The starting antibody Fv covered two neighboring patches on cytochrome c5 from Legionella. One was a charged helix end and the loop after it, held mostly by the heavy chain (HC). The other was a helical face of leucine and isoleucine edged with charged residues, held by the light chain (LC).

Target sequence: MRFLSRLLLLLLSTTLWAASHHPQDFLKEVRGRSDEGRQIVNHYCANCHATKPLIELGAPKIGQASDWEPRLKAGLELLFQQADTGINAMPARGGCFECSDEQLKLAILALLPEKVIIDQKLIKKFLEKTNS

Starting design: VH: EVQLQESGPSLVKPSQTLSLTCSVTGDSVSDNSTSWIRKFPGNKLEYMGYITSSGNTYYHPSLKSRISITRDTSKNQYYLQLNSVTTEDTATYYCASGTYDVWGAGTTVTVSS VL: DIVLTQSPATLSVTPGDSVSLSCRASQSVIFKLHWYQQKSHESPRLLIKYAAVLESGIPSRFSGSGSGTDFTLSINSVETEDFGMYFCQQAYQEPLTFGGGTKLEIK

Computed backbone of the complex, before any changes:
Amino acid sequence: MRFLSRLLLLLLSTTLWAASHHPQDFLKEVRGRSDEGRQIVNHYCANCHATKPLIELGAPKIGQASDWEPRLKAGLELLFQQADTGINAMPARGGCFECSDEQLKLAILALLPEKVIIDQKLIKKFLEKTNS
Amino acid sequence: EVQLQESGPSLVKPSQTLSLTCSVTGDSVSDNSTSWIRKFPGNKLEYMGYITSSGNTYYHPSLKSRISITRDTSKNQYYLQLNSVTTEDTATYYCASGTYDVWGAGTTVTVSS
Amino acid sequence: DIVLTQSPATLSVTPGDSVSLSCRASQSVIFKLHWYQQKSHESPRLLIKYAAVLESGIPSRFSGSGSGTDFTLSINSVETEDFGMYFCQQAYQEPLTFGGGTKLEIK
């Protein structure tokens, strides 16, 4: 009788420790900050794309020029399309469905080496909204 | 339409605390960070700091010892306090959304004895 | 702190002229440079973000160029409503900093 009651109380106390998670709160927190793209990378992308990733799938690593240069030959727009829809083991949008397209593009640019993204015409075209 | 409006005293004496309120109306900007910027006589703009949607703050290092930015999300209001003001703090004070696409109209504060 | 130097300090033009305003950063800010307009008795208005991306609702006569340390705001065929102050601002690192401004005035 008392043993079963103590066991039930232990099970009840473990459920009270569950934290609520609000992914939209993270995006609101970083919106407009100078490091917004890097924060999104760290939150959604780094498990696979970090220099020492938690998930080793051969994904191109943050800032590693040798990883990104071949992919950049096909253009930034293709990189965005692949991130948006997913490719191989990479899920669509890196799992950030609440990200805007601009936020996803800022994250993509934060994956690239800083010295590689100096082509102003390319960056303009990549970040511009499509108008009709 | 989102709007920001600054309010507070137009005249503050040296050594006192300047206190300003930023009121947000329309669709919610309270879900984003809010920044304080000031414009000195002579048109120099200075970024003062921000408060995030979770209440985290950043302050310009030159102001860190005397600035406080706070909020009341239930009122959609953000507050600037600047302690120990001098005549060098005479400026037009703006609040802005964290993406700087929406600015308040500004409020001019003169620090004079 | 990253210093942004704008030149010229004042630019006097006739409506219809085309002009270029310069902003030079003390160190690379890559593409993270924004431009604002402030007319008399108005708050600043975002014109261009990320060096060259035109903000929604801004006339196409405004354009931006540059990367790294040297940036230009161009106005093709200045209109009477364009007179006022223009500021650049870097968003590369904290503290965020503004240039000293260029006053565009009628000749």
């Amino acid at each position: 009788m008392r043993f079963l009651s103590r066991l039930l109380l232990l099970l009840l106390s473990t459920t009270l420790w569950a934290a609520s998670h609000h992914p939209q709160d993270f995006l609101k927190e970083v919106r407009g900050r100078s490091d917004e793209g890097r924060q999104i990378v760290n939150h959604y992308c780094a498990n696979c794309h970090a220099t020492k990733p938690l998930i080793e799938l051969g994904a191109p690593k943050i800032g590693q020029a040798s990883d990104w240069e071949p992919r950049l030959k096909a253009g930034l727009e293709l990189l965005f399309q692949q991130a948006d829809t997913g490719i191989n083991a990479m899920p669509a949008r890196g799992g950030c469905f609440e990200c805007s397209d601009e936020q996803l593009k800022l994250a993509i640019l934060a994956l690239l080496p800083e010295k590689v993204i100096i082509d102003q015409k390319l960056i303009k075209k990549f970040l511009e909204k499509t108008n009709s | 339409e989102v709007q920001l409006q600054e309010s507070g005293p137009s005249l503050v004496k040296p050594s006192q605390t300047l206190s300003l309120t930023c009121s947000v109306t329309g669709d919610s900007v309270s879900d984003n960070s809010t920044s304080w910027i000031r414009k000195f006589p002579g048109n120099k703009l200075e970024y003062m700091g921000y408060i995030t949607s979770s209440g985290n703050t950043y302050y310009h290092p030159s102001l860190k010892s005397r600035i406080s930015i706070t909020r009341d999300t239930s009122k959609n209001q953000y507050y600037l306090q600047l302690n120990s003001v001098t005549t060098e703090d005479t400026a037009t004070y703006y609040c802005a959304s964290g993406t700087y696409d929406v600015w308040g109209a500004g409020t001019t504060v003169t620090v004079s004895s | 702190d990253i210093v942004l130097t704008q030149s010229p300090a004042t630019l006097s033009v006739t409506p219809g002229d085309s002009v270029s305003l310069s902003c030079r950063a003390s160190q690379s800010v890559i593409f993270k440079l924004h431009w604002y307009q402030q007319k008399s008795h108005e708050s600043p208005r975002l014109l261009i973000k990320y060096a060259a991306v035109l903000e929604s609702g801004i006339p196409s006569r405004f354009s931006g160029s540059g990367s790294g340390t040297d940036f230009t705001l161009s106005i093709n065929s200045v209109e009477t409503e364009d007179f006022g102050m223009y500021f650049c601002q870097q968003a590369y690192q904290e503290p965020l900093t503004f240039g000293g401004g260029t006053k565009l005035e009628i000749k």

All structures and outcomes here were computed predictions, not measurements. Numbering is sequential along each chain. Binder residues carry HC or LC, and residues without a prefix belong to the target. The parent is the best design at the time of each step.

## Step 1: LC K32R

LC K32, in CDR-L1, hydrogen-bonded to the backbone of S34. Against the parent, the LC K32R variant was predicted to bind far more weakly. No reliable binding pose emerged. Arginine kept the charge, so its longer, broader side chain may have fitted poorly against the target loop.

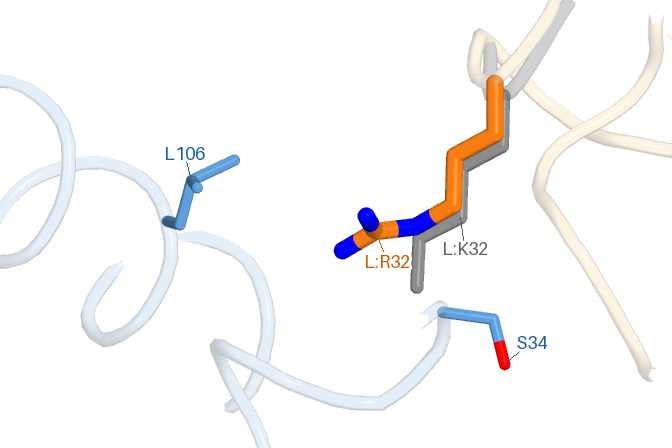
LC K32R near S34 and L106, with the old side chain gray, the new one orange and target residues blue. The close-ups each come from a single predicted structure, whose polar contacts are dashed; some don't hold up in repeat predictions, and the text doesn't count them.

## Step 2: HC S53T

HC S53, in CDR-H2, rested against K28 and hydrogen-bonded to the backbone of E29. The threonine variant was expected to bind less avidly than the parent. Its placement was uncertain, but the added methyl group may have been awkward so near the helix end.

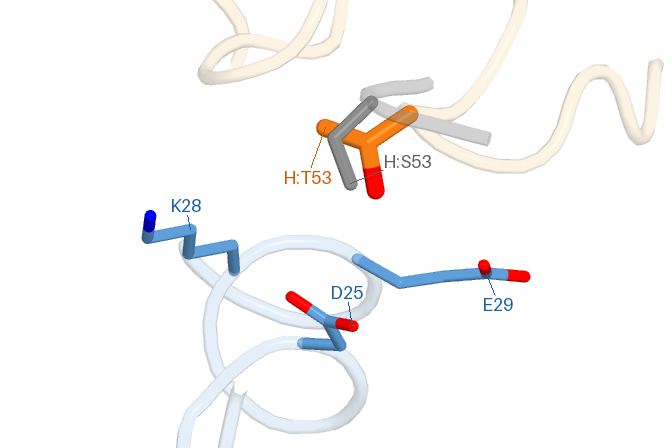
HC S53T with target residues D25, K28 and E29.

## Step 3: HC N56K

HC N56, also in CDR-H2, made a hydrogen bond to E29. The sequence containing HC N56K was modelled as binding much more loosely. It had no dependable pose, so contacts could not explain the loss. Offering a positive charge near a glutamate was evidently not enough in this parent.

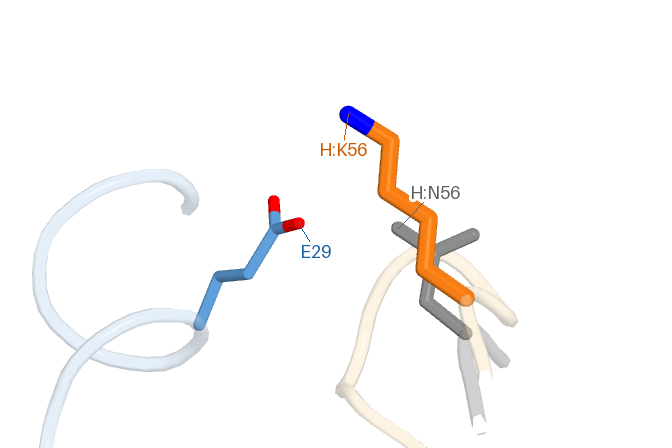
HC N56K beside target E29.

## Step 4: HC T52I

HC T52, in CDR-H2, both hydrogen-bonded to E29 and lay against it. For HC T52I, predicted affinity was flagged as sharply down. The complex could not be placed with confidence. Isoleucine removed the hydroxyl and added nonpolar bulk, probably a poor exchange beside a carboxylate.

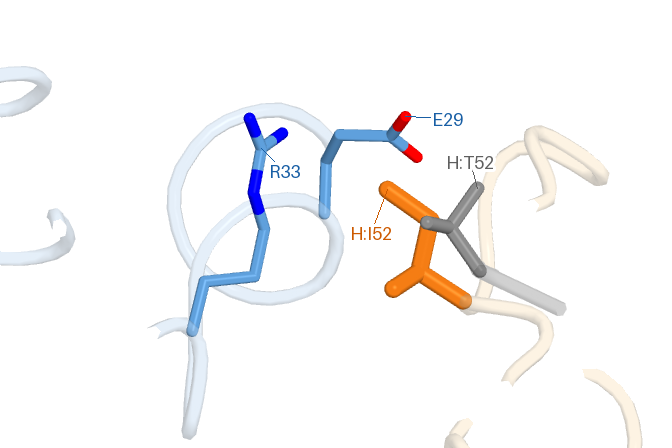
HC T52I laid onto the parent's pose, with target E29 and R33.

## Step 5: LC A91N

LC A91, in CDR-L3, only grazed S34. Compared with the parent, the LC A91N variant was predicted to bind tighter, and it became the new parent.

The asparagine hydrogen-bonded to the backbone of G32 and settled against S34. Elsewhere, LC Y50 gained a hydrogen bond to E102, and framework residue LC S67 met I118 and Q120. The amide probably supplied a partner for exposed loop backbone, which alanine's methyl group could not do.

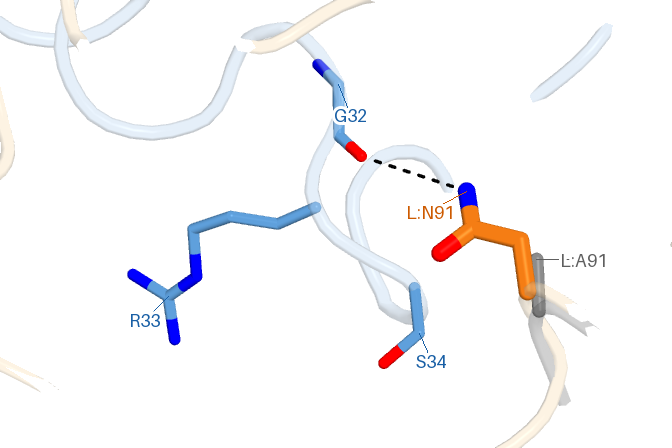
LC A91N with target G32, R33 and S34.

## Step 6: HC G98L

HC G98, in CDR-H3, made only faint contact with R31 and G32. The leucine variant was expected to bind less avidly than the parent and was set aside. Leucine pressed against G32, while LC S67 lost its contact with Q120. The added bulk may have shifted the Fv, trading one contact for another.

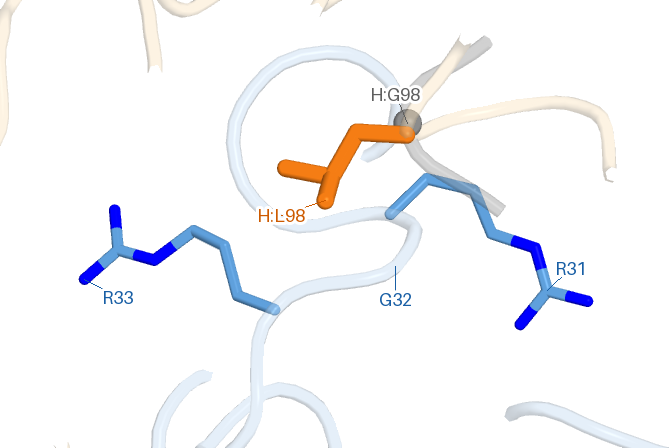
HC G98L with target R31, G32 and R33.

## Step 7: HC Y50D + HC G98Q + LC K32Q + LC V53T

In the parent, HC Y50 brushed R33, and HC G98 brushed R31 and G32. LC K32 bonded to the S34 backbone, and LC V53, in CDR-L2, lay against L127 and E128. The sequence containing all four mutations was computed to bind far more loosely.

No trustworthy pose was found, and no single mutation could be blamed. Removing a lysine and adding an aspartate made the binder more negative, which may have suited this glutamate-bearing surface poorly.

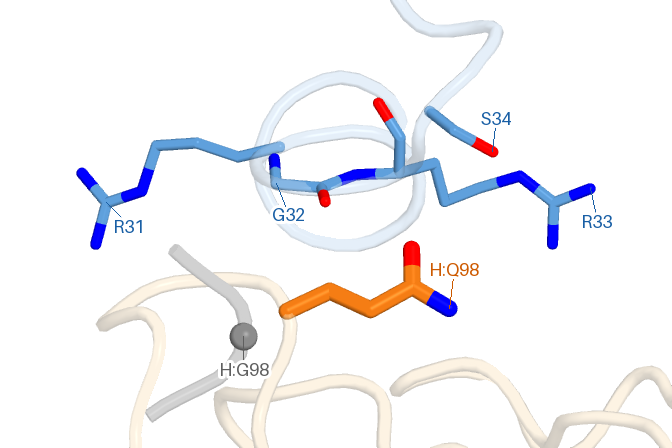
HC G98Q with the target loop from R31 to S34.

## Step 8: LC K32R

This mutation recurred, now in a parent carrying LC N91, where LC K32 still bonded to the S34 backbone. The predicted affinity flag pointed steeply down. The pose was again unresolved. Two similar results suggested that this site depended on lysine's shape, and that positive charge alone was insufficient.

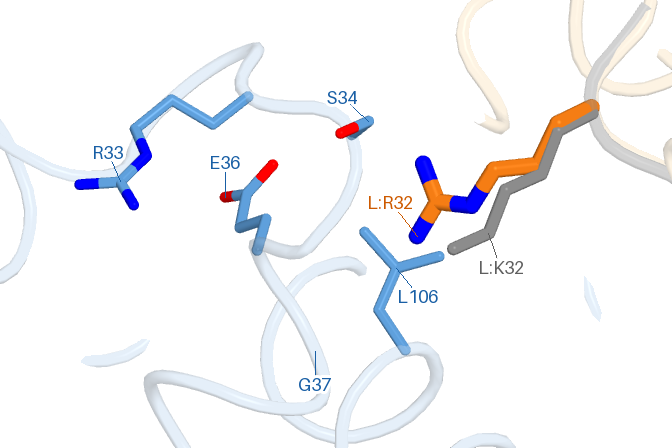
LC K32R with target R33, S34, E36, G37 and L106.

## Step 9: LC F31W + LC Y50F + LC L96E

LC F31, in CDR-L1, sat among L109, I117, I123 and L127. LC Y50, in CDR-L2, contacted L106 and L127 and hydrogen-bonded to E102, while LC L96, in CDR-L3, skimmed S34. Versus the parent, the triple variant was predicted to bind much more weakly.

Without a credible pose, the cause stayed open. Tryptophan may have crowded the hydrophobic patch, phenylalanine lacked the hydroxyl for E102, and glutamate may have brought charge into a sheltered position.

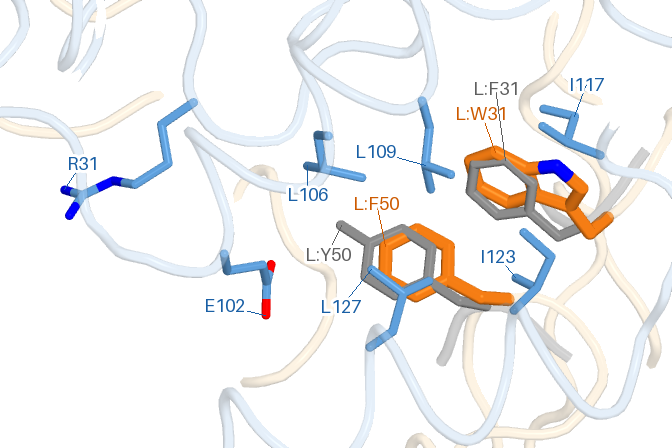
LC F31W + LC Y50F with target residues including E102, L106, L109, I117, I123 and L127.

## Step 10: HC N56A + LC S28N + LC N91D + LC Y92I

HC N56 bonded to E29, and LC N91 bonded to the G32 backbone while touching S34. LC S28 had marginal contact with I118, as did LC Y92 with S34 and E114. The variant was expected to bind far less avidly than the parent.

Its pose was too uncertain to interpret. Neither the alanine nor the charged aspartate side chain could donate a hydrogen bond as asparagine had, a plausible cost that this combination did not isolate.

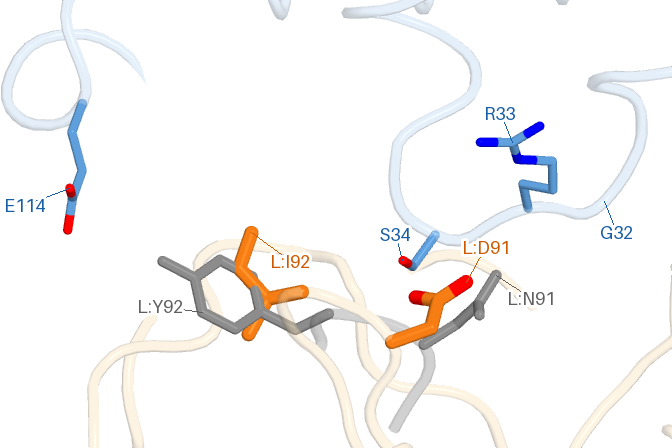
LC N91D + LC Y92I with target G32, R33, S34 and E114.

## Step 11: HC S53P + HC G98L + LC I30L

HC S53 touched K28 and hydrogen-bonded to both the backbone and side chain of E29. HC G98 grazed R31 and G32, and LC I30, in CDR-L1, grazed E114 and I117. The sequence containing these mutations was modelled as binding more tightly, and all three were carried forward.

HC P53 nestled against K28 and E29, HC L98 against G32 and R33, and LC L30 against E114 and I117. HC Y50 also closed onto R33. Broader packing may have outweighed the lost serine hydrogen bonds. HC G98L had been unfavorable alone, so either its effect depended on its companions or they compensated for it.

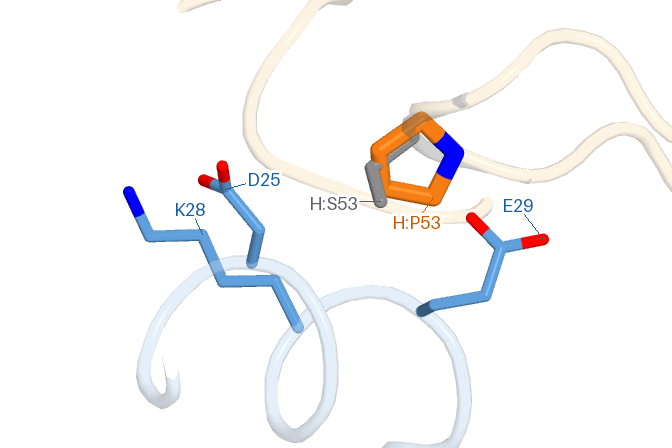
HC S53P with target D25, K28 and E29.

## Step 12: HC S54R + LC S28D + LC F31L + LC K49R

HC S54 held E29 through backbone and side-chain hydrogen bonds, and LC S28 just reached I118. LC F31 contacted L106, L109, I117, I123 and L127, while framework residue LC K49 formed a salt bridge with E102. Predicted affinity for this set was flagged as far down.

No convincing pose remained, and the effects could not be separated. Arginine may have been too large to replace the serine at E29, and leucine may have covered less of the hydrophobic patch than the ring had.

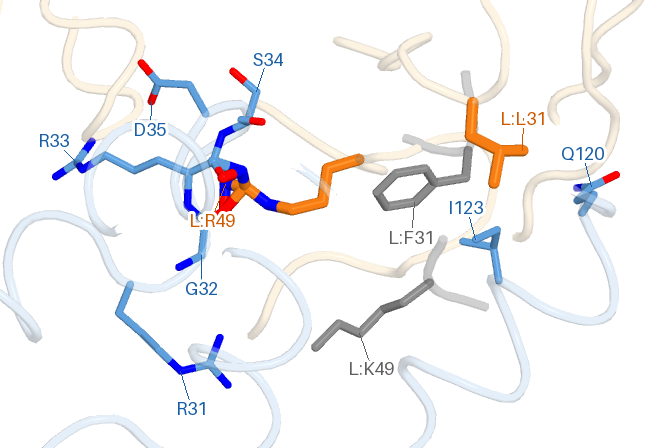
LC F31L + LC K49R with target residues R31 to D35, Q120 and I123.

## Step 13: HC N56K + HC Y100G + LC L54V + LC E55M

HC N56 still bonded to E29. HC Y100, in CDR-H3, and LC L54 and LC E55, in CDR-L2, had no consistent target contact. Set against the parent, this variant was predicted to bind tighter, and all four mutations were kept.

The contacts did not explain the gain. HC K56 lay near the like-charged R33, LC Y50 lost its bond to E102, and the other three new residues made no steady target contact. Since HC N56K alone had fared badly in an earlier parent, indirect changes in loop shape may have accommodated or offset it.

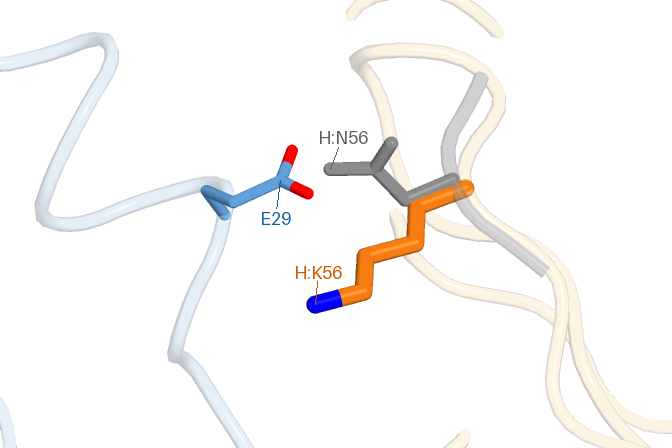
HC N56K shown with target E29.

## Step 14: HC T52S

HC T52 still lay against E29 and hydrogen-bonded to it. The serine variant was expected to bind about as well as the parent, which was retained.

Serine kept the hydrogen bond but lost the packing, and R33 lost its contact with HC Y50 and its hydrogen bond with HC Y58. In exchange, LC V53 and the LC V54 backbone engaged N131, and LC E94 bonded to S34. Together with step 4, this suggested that the hydroxyl mattered more than the methyl group.

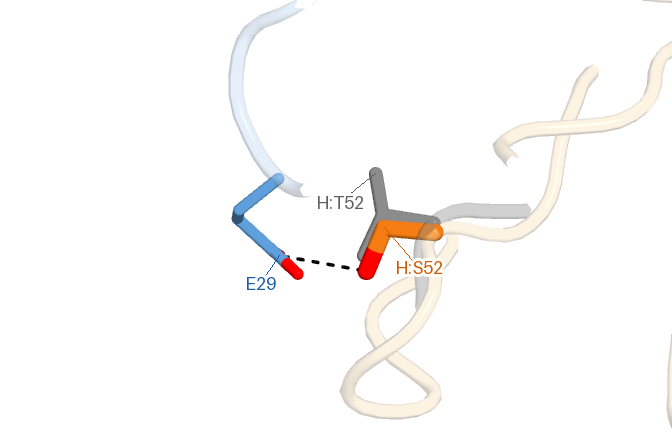
HC T52S beside target E29.

## Final design and target preferences

The best design came from step 13 and was predicted to bind far better than the start. It carried HC S53P + HC N56K + HC G98L + HC Y100G + LC I30L + LC L54V + LC E55M + LC A91N.

Final sequence: VH: EVQLQESGPSLVKPSQTLSLTCSVTGDSVSDNSTSWIRKFPGNKLEYMGYITPSGKTYYHPSLKSRISITRDTSKNQYYLQLNSVTTEDTATYYCASLTGDVWGAGTTVTVSS VL: DIVLTQSPATLSVTPGDSVSLSCRASQSVLFKLHWYQQKSHESPRLLIKYAAVVMSGIPSRFSGSGSGTDFTLSINSVETEDFGMYFCQQNYQEPLTFGGGTKLEIK

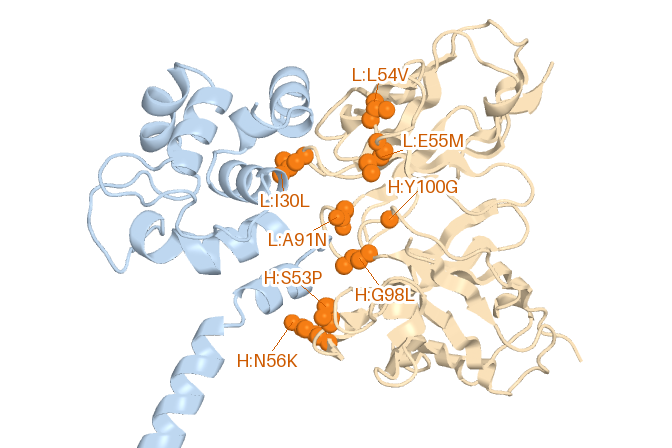
The final complex, with the target pale blue, the binder pale orange and side chains that differ from the start as orange spheres.

At the helix end and loop, the predictions favored compact hydrogen-bond donors: a small hydroxyl residue at HC 52 for E29, and asparagine at LC 91 for the G32 backbone, the only gain traced to a single mutation. Lysine was preferred over arginine at LC 32, facing S34. HC S54 also held E29 and HC D31 paired with K28, while HC P53 and HC L98 added packing that was favored only as part of a combination.

On the helical face, the favored designs kept aromatic LC F31 and LC Y50 over the leucines and isoleucines, with LC K49 paired to E102, although these positions were changed only in groups. The predictions argued against nonpolar bulk at HC 52, threonine at HC 53, and HC N56K or HC G98L introduced alone. They also disfavored replacing several established contacts at once, even with similar side chains.